The target is a type II toxin-antitoxin system RelE/ParE family toxin from Paratractidigestivibacter sp.

Target sequence, possibly a single domain: MVRLLARAYEDLLGLDAHHGRTGGAEPFPSDVVIDKLRLLEEFPLAGPLHHDRYLADRGYRKLLADKWLAIYRVEGNDVLVARVFHQRADYLKGLKGAFGE

Starting nanobody (VHH) binder, numbered sequentially along the chain: QVQLQESGGGLVQAGGSLTLSCAVSGLSVVLLPTGWFRQAPGKEREFVAAIRSISGSTYYTDSVKGRFTISRDNAKNTVFLQMNSLKPEDTAVYYCAAPRRPRPRVSVSPSEYGYWGQGTQVTVSS

This is the structural model for those sequences.
């Protein structure tokens, strides 16, 4: 059902690299994101289509988990999580280049 | 729907080994922090081991350190508990569990876990 593509897994590992800098009292960021991703098991379309037209045309959706944004799409019975970014990251140019290639 | 199902319990002699499996359905194991608990007759359910979802970091109660190993196989969507050097004191029903929400650290309290398997009996004879 919900699956992490390789780059999304790496993104999630990267989120946790900063965890100790916040004092260690809050949950690991990756755990916060995966907790929210569980929603997509029952409601694959819970995240709206991405606001960017190029991504939306390719079926990409976004799901906000705290301050992180999961970029995913539905393919058959699977939810494919492609990337996880900070919600304020300027990721679109790089991401559209990777998808367009 | 996330479901957990344990298997691999049985009767084993002291000093022996046993591997428990927790088959996960409805979610990839890399998305599910998973732990093992055990309950002996007349006792409270106690923490045994846990594995973090993304990092795969492992945690153990002191009485099993060096003897038990928690691991996972992403291709089989399964979490394992390898139990070596078994003692009669390890006799219990073993439960696979996962927390319902993120925590700052691995919790040893059963009340922080919301997904539970049905349990598998492990009996260690002397």
């Amino acid at each position: 059902m919900v699956r992490l593509l390789a780059r999304a897994y790496e993104d999630l590992l990267g989120l946790d690299a900063h965890h100790g800098r916040t004092g260690g009292a809050e949950p690991f960021p990756s755990d916060v994101v995966i907790d929210k991703l569980r929603l997509l098991e029952e409601f694959p379309l819970a995240g709206p289509l991405h606001h960017d037209r190029y991504l939306a045309d390719r079926g990409y959706r976004k799901l906000l988990a705290d301050k992180w944004l999961a970029i995913y799409r539905v393919e058959g019975n699977d939810v494919l999580v492609a990337r996880v970014f900070h919600q304020r990251a300027d990721y679109l140019k790089g991401l559209k280049g990777a998808f367009g290639e | 729907q996330v479901q957990l199902q344990e298997s691999g319990g049985g009767l084993v002699q002291a000093g022996g080994s046993l591997t428990l499996s927790c088959a996960v359905s409805g979610l990839s194991v890399v998305l599910l922090p998973t732990g093992w608990f055990r309950q002996a007759p007349g006792k409270e359910r106690e923490f045994v081991a846990a594995i973090r979802s993304i990092s795969g970091s492992t945690y153990y109660t002191d009485s099993v350190k060096g003897r038990f190993t928690i691991s996972r196989d992403n291709a089989k969507n399964t979490v394992f508990l390898q139990m070596n050097s078994l003692k009669p004191e390890d006799t219990a029903v073993y439960y696979c569990a996962a927390p319902r929400r993120p925590r700052p650290r691995v919790s040893v309290s059963p009340s922080e876990y919301g997904y539970w398997g049905q349990g598998t009996q492990v009996t260690v004879s002397s």

All structures and binding outcomes here are computed predictions rather than measurements.

Does I54→L + R105→Y damage the interface between binder and target?

Result: Yes, predicted binding suffers. In the binder's CDR2, I54 makes a backbone hydrogen bond to target Y9 and nestles among Y9, L12, L13, S30 and I34, while R105 in CDR3 has no lasting partner. The variant cannot be placed reliably, so contacts do not reveal the cause. The starting sequence remains the working design.

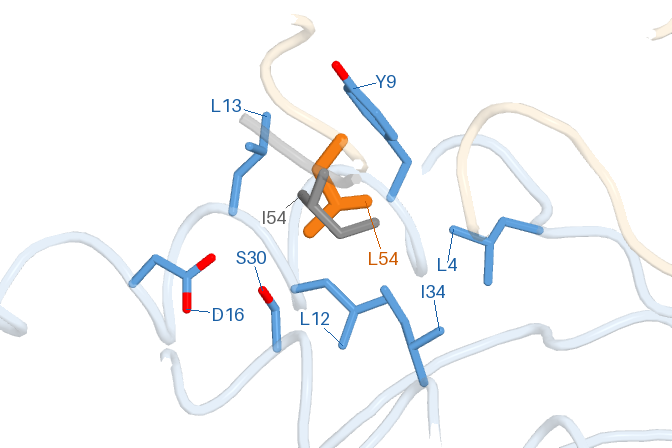
I54→L near target Y9, L12, L13 and I34, with the old side chain gray, the new one orange and target residues blue. Here and below, any dashes link polar atoms that lie close in one sampled model; some don't hold up in repeat predictions, and the text doesn't count them.

Is predicted binding lower or higher after I54→L alone?

Result: Neither; it is essentially the same. Leucine keeps the backbone bond and the contacts with target Y9, L12 and I34, though not L13 or S30. This hydrophobic patch seems to accept either isomer, which implicates R105→Y in the previous loss. The working design stays.

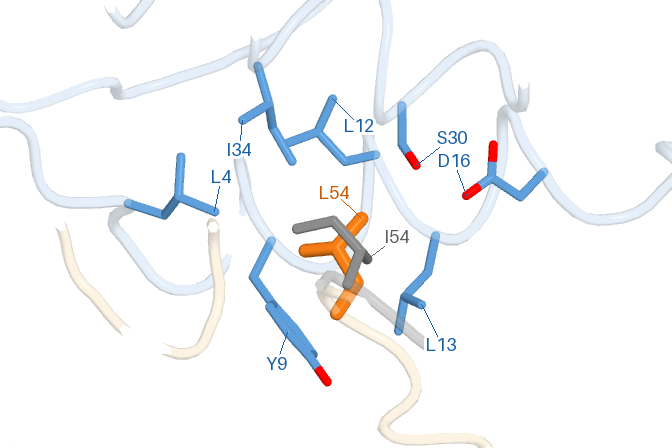
I54→L beside target Y9, L12, L13 and I34.

Before I54→L + P102→N + R103→S + E112→D goes on the order sheet, is it expected to hurt binding?

Result: No, it is predicted to help, and this becomes the working design. In CDR3, P102 lies against target P27, D31, V32 and D35; asparagine instead hydrogen-bonds to D31, R38 and, through backbone, D35, plausibly suiting that charged surface. Position 103 remains marginal and 112 unengaged, while L54 holds target Y9, L12 and L13. Binder G26 and S28 also gain backbone bonds with V2 on the target's first strand. No single mutation can take the credit.

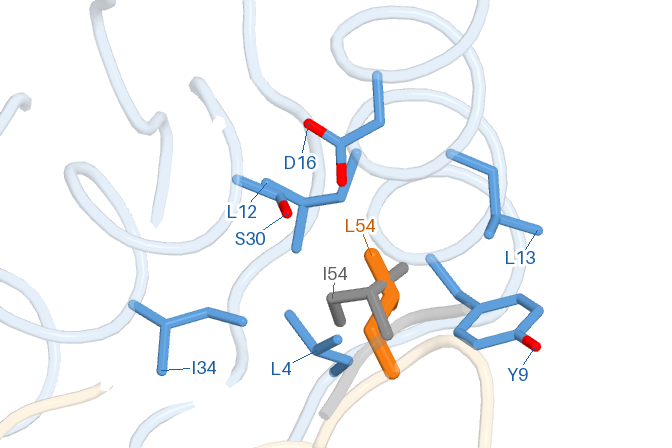
I54→L with target Y9, L12, L13 and their neighbors.

Does the P99→E variant retain, exceed or fall short of the working design's predicted binding?

Result: It exceeds it and is carried forward. Both residues at this CDR3 position bond to target R38 through backbone, and no new salt bridge appears. Binder L27 gains contact with target E41 and L54 with I34, while N102 trades hydrogen bonds to D31 and R38 for one to D35. The benefit may come from the loop settling differently.

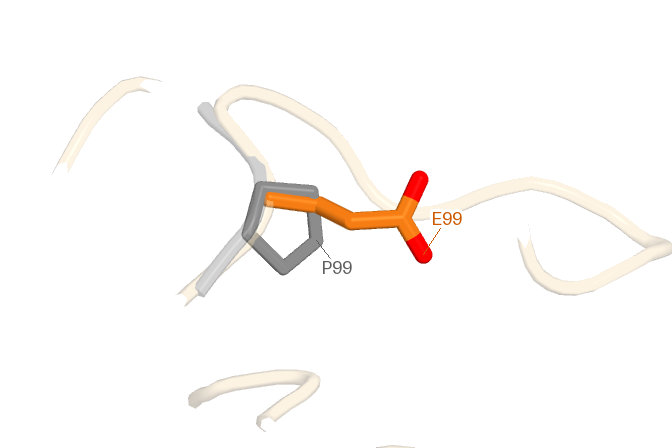
P99→E, with no target residue close enough to be drawn.

Does S53→G + R105→Y weaken the interface?

Result: Yes, binding likely suffers in the prediction, and the pair is dropped. Binder S53 in CDR2 only grazes target D31 and I34, and glycine loses even that. Y105 brushes target G24, and binder V30 gains contact with L4. These small shifts do not explain the decline.

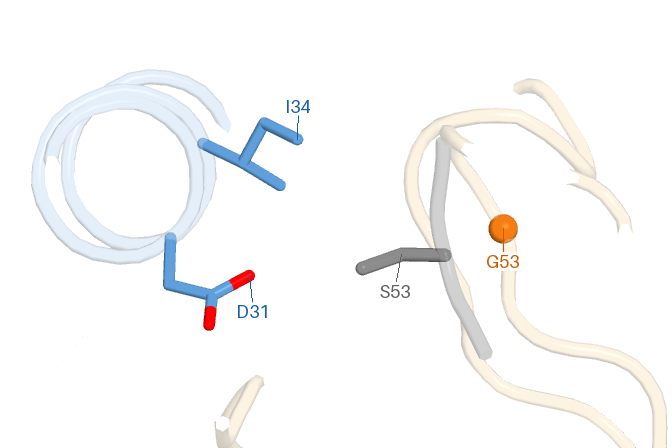
S53→G near target D31 and I34.

Is modelled binding lower or higher after L54→Y?

Result: Much lower, so leucine stays. Binder L54 sits among target Y9, L12, L13 and I34, whereas the tyrosine variant has no dependable bound structure. Since isoleucine and leucine both fit, the larger ring with its polar hydroxyl probably overfills this patch.

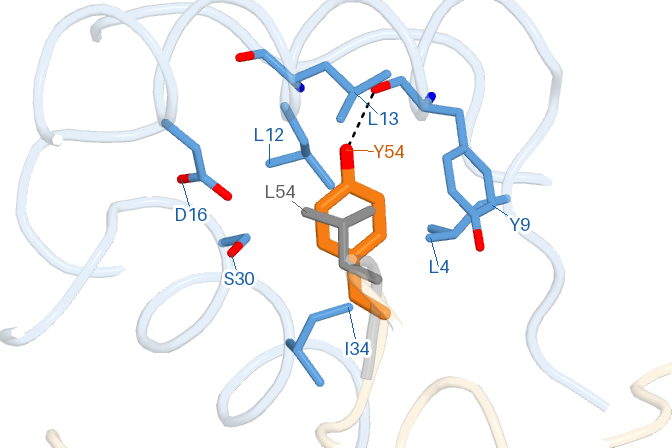
L54→Y among target Y9, L12, L13 and I34.

Would ordering L31→Y + R101→D be expected to cost binding?

Result: Yes, the predicted loss is large, and neither mutation is kept. Binder L31 in CDR1 rests on target V2, L4 and I34, and R101 in CDR3 forms a salt bridge with target D35. The variant's placement is uncertain. Tyrosine may crowd the hydrophobic site and aspartate may repel D35, but the effects cannot be separated.

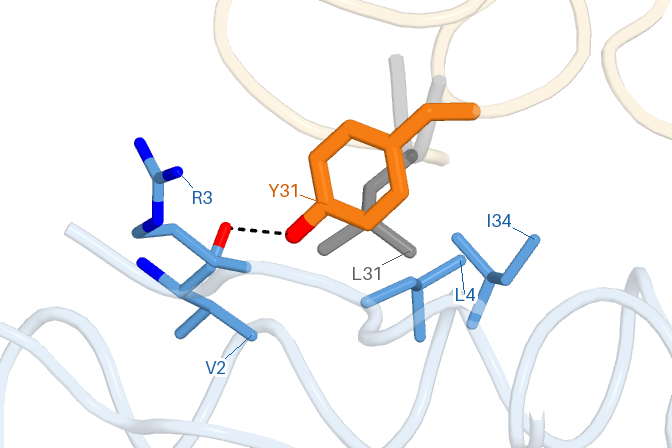
L31→Y beside target V2, R3, L4 and I34.

Does R105→Y alone match, beat or trail the working design?

Result: It trails in predicted binding and is set aside. Neither arginine nor tyrosine holds a steady target contact here, so the contacts offer no explanation. The substitution could by itself account for the decline seen when it accompanies S53→G.

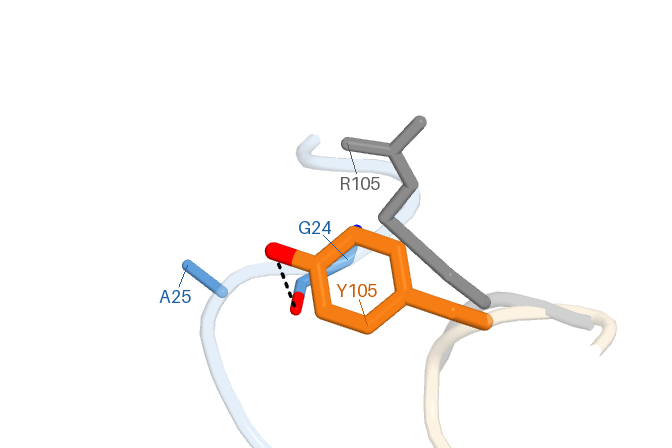
R105→Y near target G24 and A25.

Does R52→Q + E99→D damage the interface?

Result: No, predicted binding holds, and the working design is unchanged. Binder R52 in CDR2 gives up its salt bridge to target D31 and its contact with F28, and position 99 loses its backbone bond to R38. New contacts may compensate: binder R101 bonds to R38 through backbone, S103 meets target D31, and V30 meets L4.

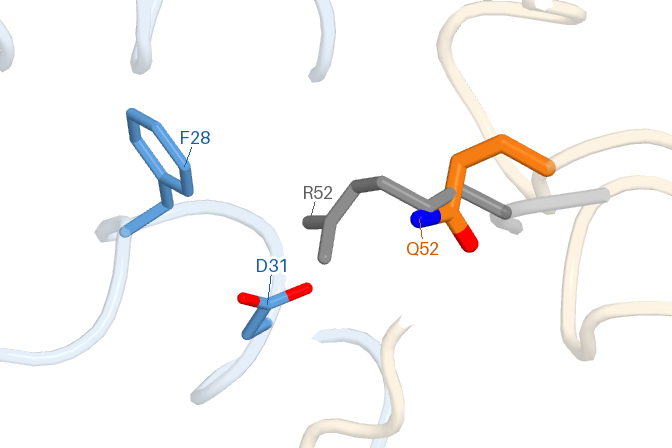
R52→Q near target F28 and D31.

Does computed binding fall or rise with G26→F + L32→V?

Result: Neither; it is about level, so the pair is not adopted. In CDR1, F26 preserves glycine's backbone bond with target V2 and adds contact with E41. V32 leans on target R38, which leucine only skims. Both changes seem to fit, but extra contact with these charged residues brings no evident gain.

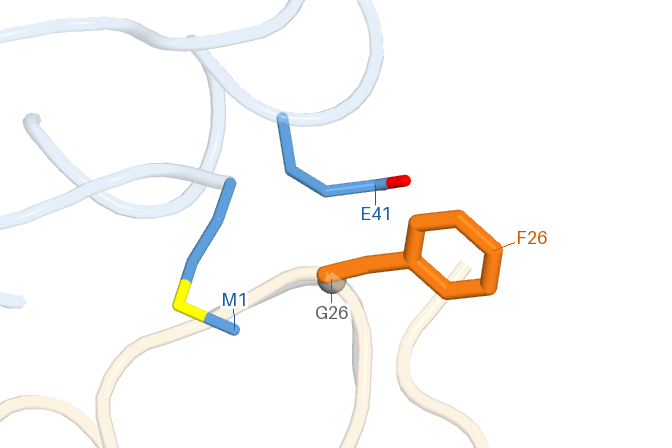
G26→F beside target M1 and E41.

Before ordering S28→H + V30→L + P33→Y + R101→S, should we expect it to hurt binding?

Result: Yes, predicted binding drops sharply, and the set is discarded. In the working design, S28 pairs with target V2 through backbone, V30 touches Y9, P33 grazes R38 and R101 forms a salt bridge with D35. No trustworthy complex emerges for the variant. Added bulk in CDR1 or the missing positive charge could be responsible.

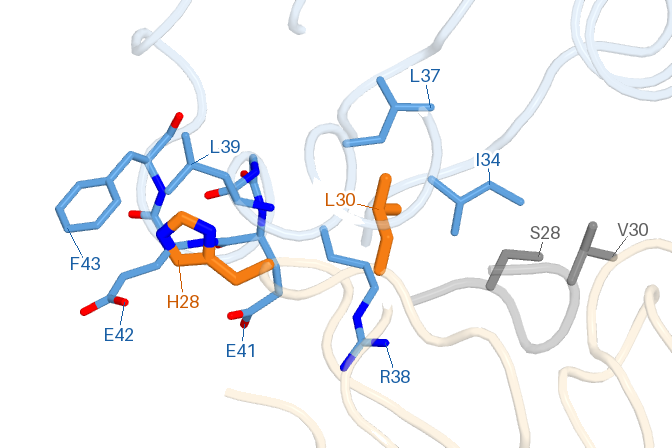
V30→L and S28→H laid onto the earlier design's pose, with target residues including I34, L37, R38 and E41.

Does N102→Y + Y115→W retain, exceed or fall short of the current predicted binding?

Result: It falls far short and is not kept. Binder Y102 still lies against target D31 and D35, but replaces asparagine's hydrogen bonds to D35 with one to D31. Position 115, at the end of CDR3, only skims target R38 either way. Bulkier rings may disturb the loop, though the contacts hardly explain so large a loss.

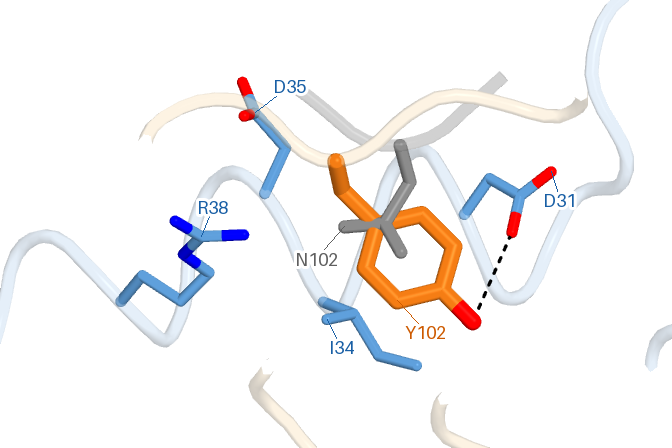
N102→Y near target D31, I34, D35 and R38.

Does L27→R + S103→D harm the interface?

Result: Yes, predicted binding suffers badly, and the working design stands. Binder L27 in CDR1 lies against target V2, R38 and E41, while S103 is just within reach of target D31. The variant has no reliable placement. Each mutation could bring like charges together, arginine beside R38 and aspartate beside D31.

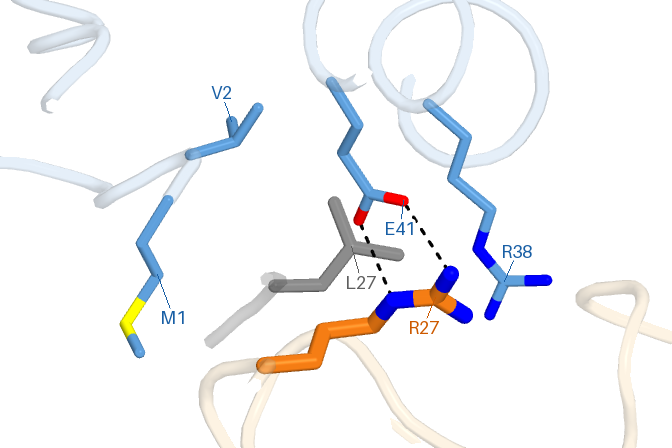
L27→R beside target M1, V2, R38 and E41.

Is predicted binding lower or higher after S28→G + E99→P?

Result: Essentially the same, so the working design keeps S28 and E99. Binder G28 still bonds to target V2 and P99 to R38, both through backbone, which may explain the tolerance. Restoring proline reverses some of the earlier shifts at binder L54 and N102. With no clear cost in this pairing, glutamate does not look essential.

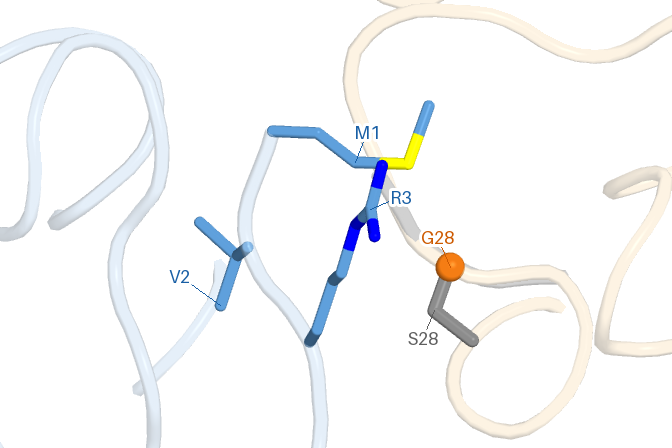
S28→G alongside target M1, V2 and R3.

If P33→N + R105→Y goes on the order sheet, is binding expected to suffer?

Result: No, it is predicted to improve, giving a new working design. Binder position 33 in CDR1 grazes target R38 before and after, and Y105 brushes G24. Binder V30 gains contact with target L4 and R101 with D35, while N102 shifts its hydrogen bonding from D35 to D31. Because R105→Y alone is unfavorable in the same background, P33→N makes the difference here, perhaps by changing how the loops sit.

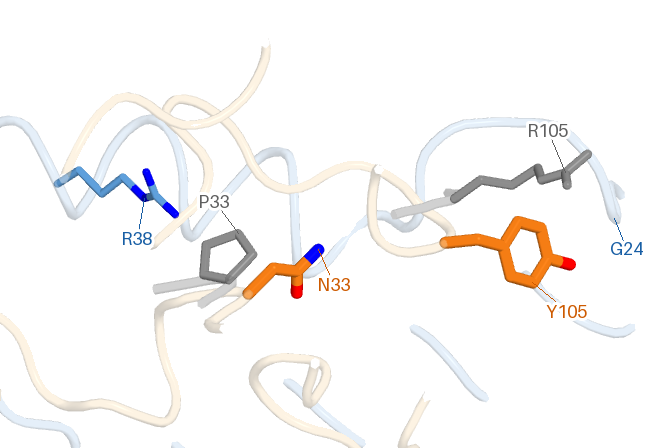
R105→Y and P33→N with target G24 and R38.

Does V30→A + S53→G equal, exceed or fall below the working design?

Result: It exceeds it in predicted binding, and both mutations are carried forward. Binder A30 keeps contact with target Y9 but releases L4, and position 53 goes from skimming D31 and I34 to skimming Y9. Binder R52 adds a salt bridge to target D16 and a hydrogen bond to S30, and framework R72 bonds to Y9. The smaller residues may together let these arginines approach.

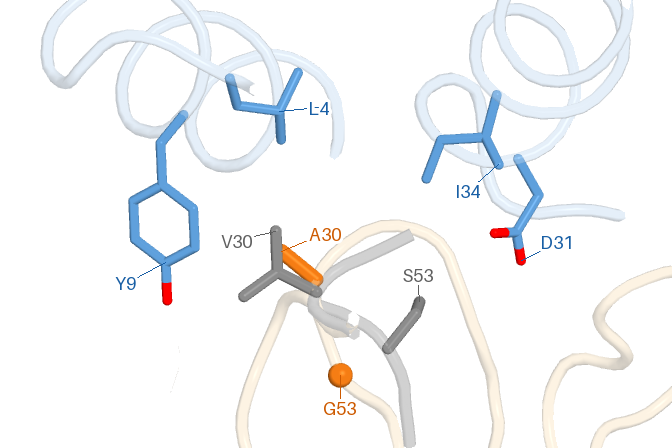
V30→A and S53→G near target L4, Y9, D31 and I34.

Does L27→M + R52→N damage the interface?

Result: Yes, the predicted damage is severe, and the pair is dropped. Binder L27 contacts target V2, R38 and E41, while R52 now links D16, F28, S30 and D31. The variant cannot be positioned with confidence. Short, neutral asparagine cannot make those salt bridges, but R52→Q is tolerated in an earlier background, so methionine may also be at fault.

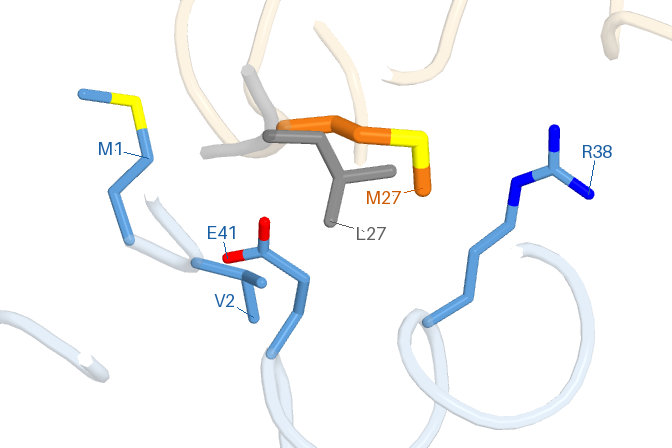
L27→M beside target M1, V2, R38 and E41.

Is computed binding lower or higher after L31→D?

Result: Far lower, so leucine stays. Binder L31 covers target V2, L4 and I34 and bonds to R38 through backbone; with aspartate, no convincing bound structure is found. Burying a charge among these hydrophobic side chains is probably costly.

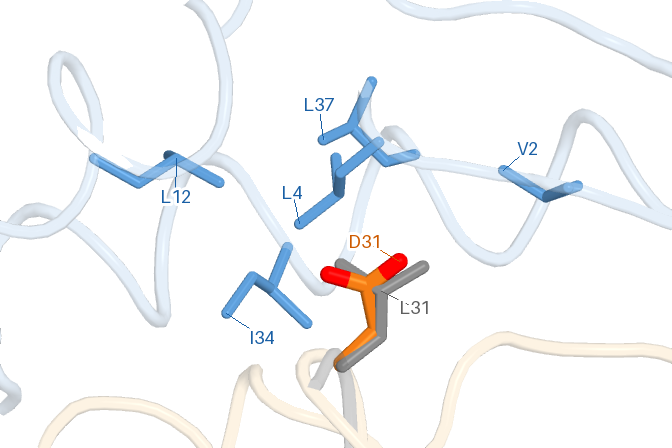
L31→D laid onto the earlier design's pose, among target V2, L4, L12, I34 and L37.

Would L32→W + Y105→H be expected to hurt binding if ordered?

Result: Yes, predicted binding suffers greatly, and neither mutation is kept. Binder W32 presses against target I34 and R38, where leucine only grazes R38. H105 loses the contact and hydrogen bond that Y105 now makes with target G24. Binder G26 and L27 also let go of target V2, and Q1 of E41. Tryptophan may pry CDR1 off the strand, though its share of the loss is unknown.

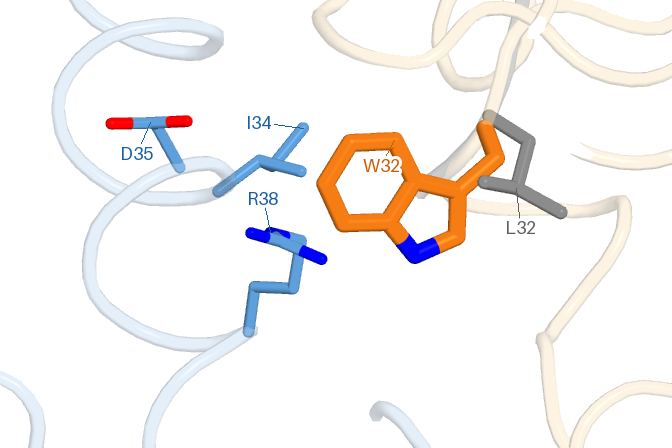
L32→W near target I34, D35 and R38.

The best design overall carries V30→A + P33→N + S53→G + I54→L + P99→E + P102→N + R103→S + R105→Y + E112→D. It has a confidently modelled interface and is predicted to bind far better than the start.

Final sequence: QVQLQESGGGLVQAGGSLTLSCAVSGLSVALLNTGWFRQAPGKEREFVAAIRGLSGSTYYTDSVKGRFTISRDNAKNTVFLQMNSLKPEDTAVYYCAAERRNSPYVSVSPSDYGYWGQGTQVTVSS

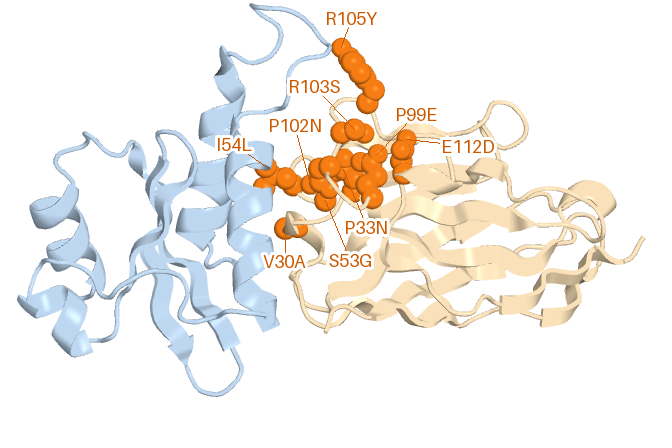
The whole final complex, with the target pale blue, the binder pale orange and side chains that differ from the start as orange spheres.

For this target, the predictions favor medium-sized aliphatic side chains at the hydrophobic contacts: binder L31 against target V2, L4 and I34, leucine or isoleucine at 54 against Y9, L12 and L13, and L27 beside V2, R38 and E41. Backbone bonds join binder 26 and 28 to target V2, and 99 and 100 to R38; positions 26, 28 and 99 each accept more than one side chain.

Around the charged helical surface, they favor polar partners: binder R52 for target D16 and D31, and N102 for D31 and R38. Small residues at binder 30 and 53 help as a pair, and Y105, which reaches target G24, brings a gain only once N33 is present.

The clearest things to avoid are tyrosine at binder 54 and aspartate at 31. Large rings at 31, 32 or 102, replacing L27 and removing the charge at 101 also accompany large predicted losses, although only in combination with other mutations.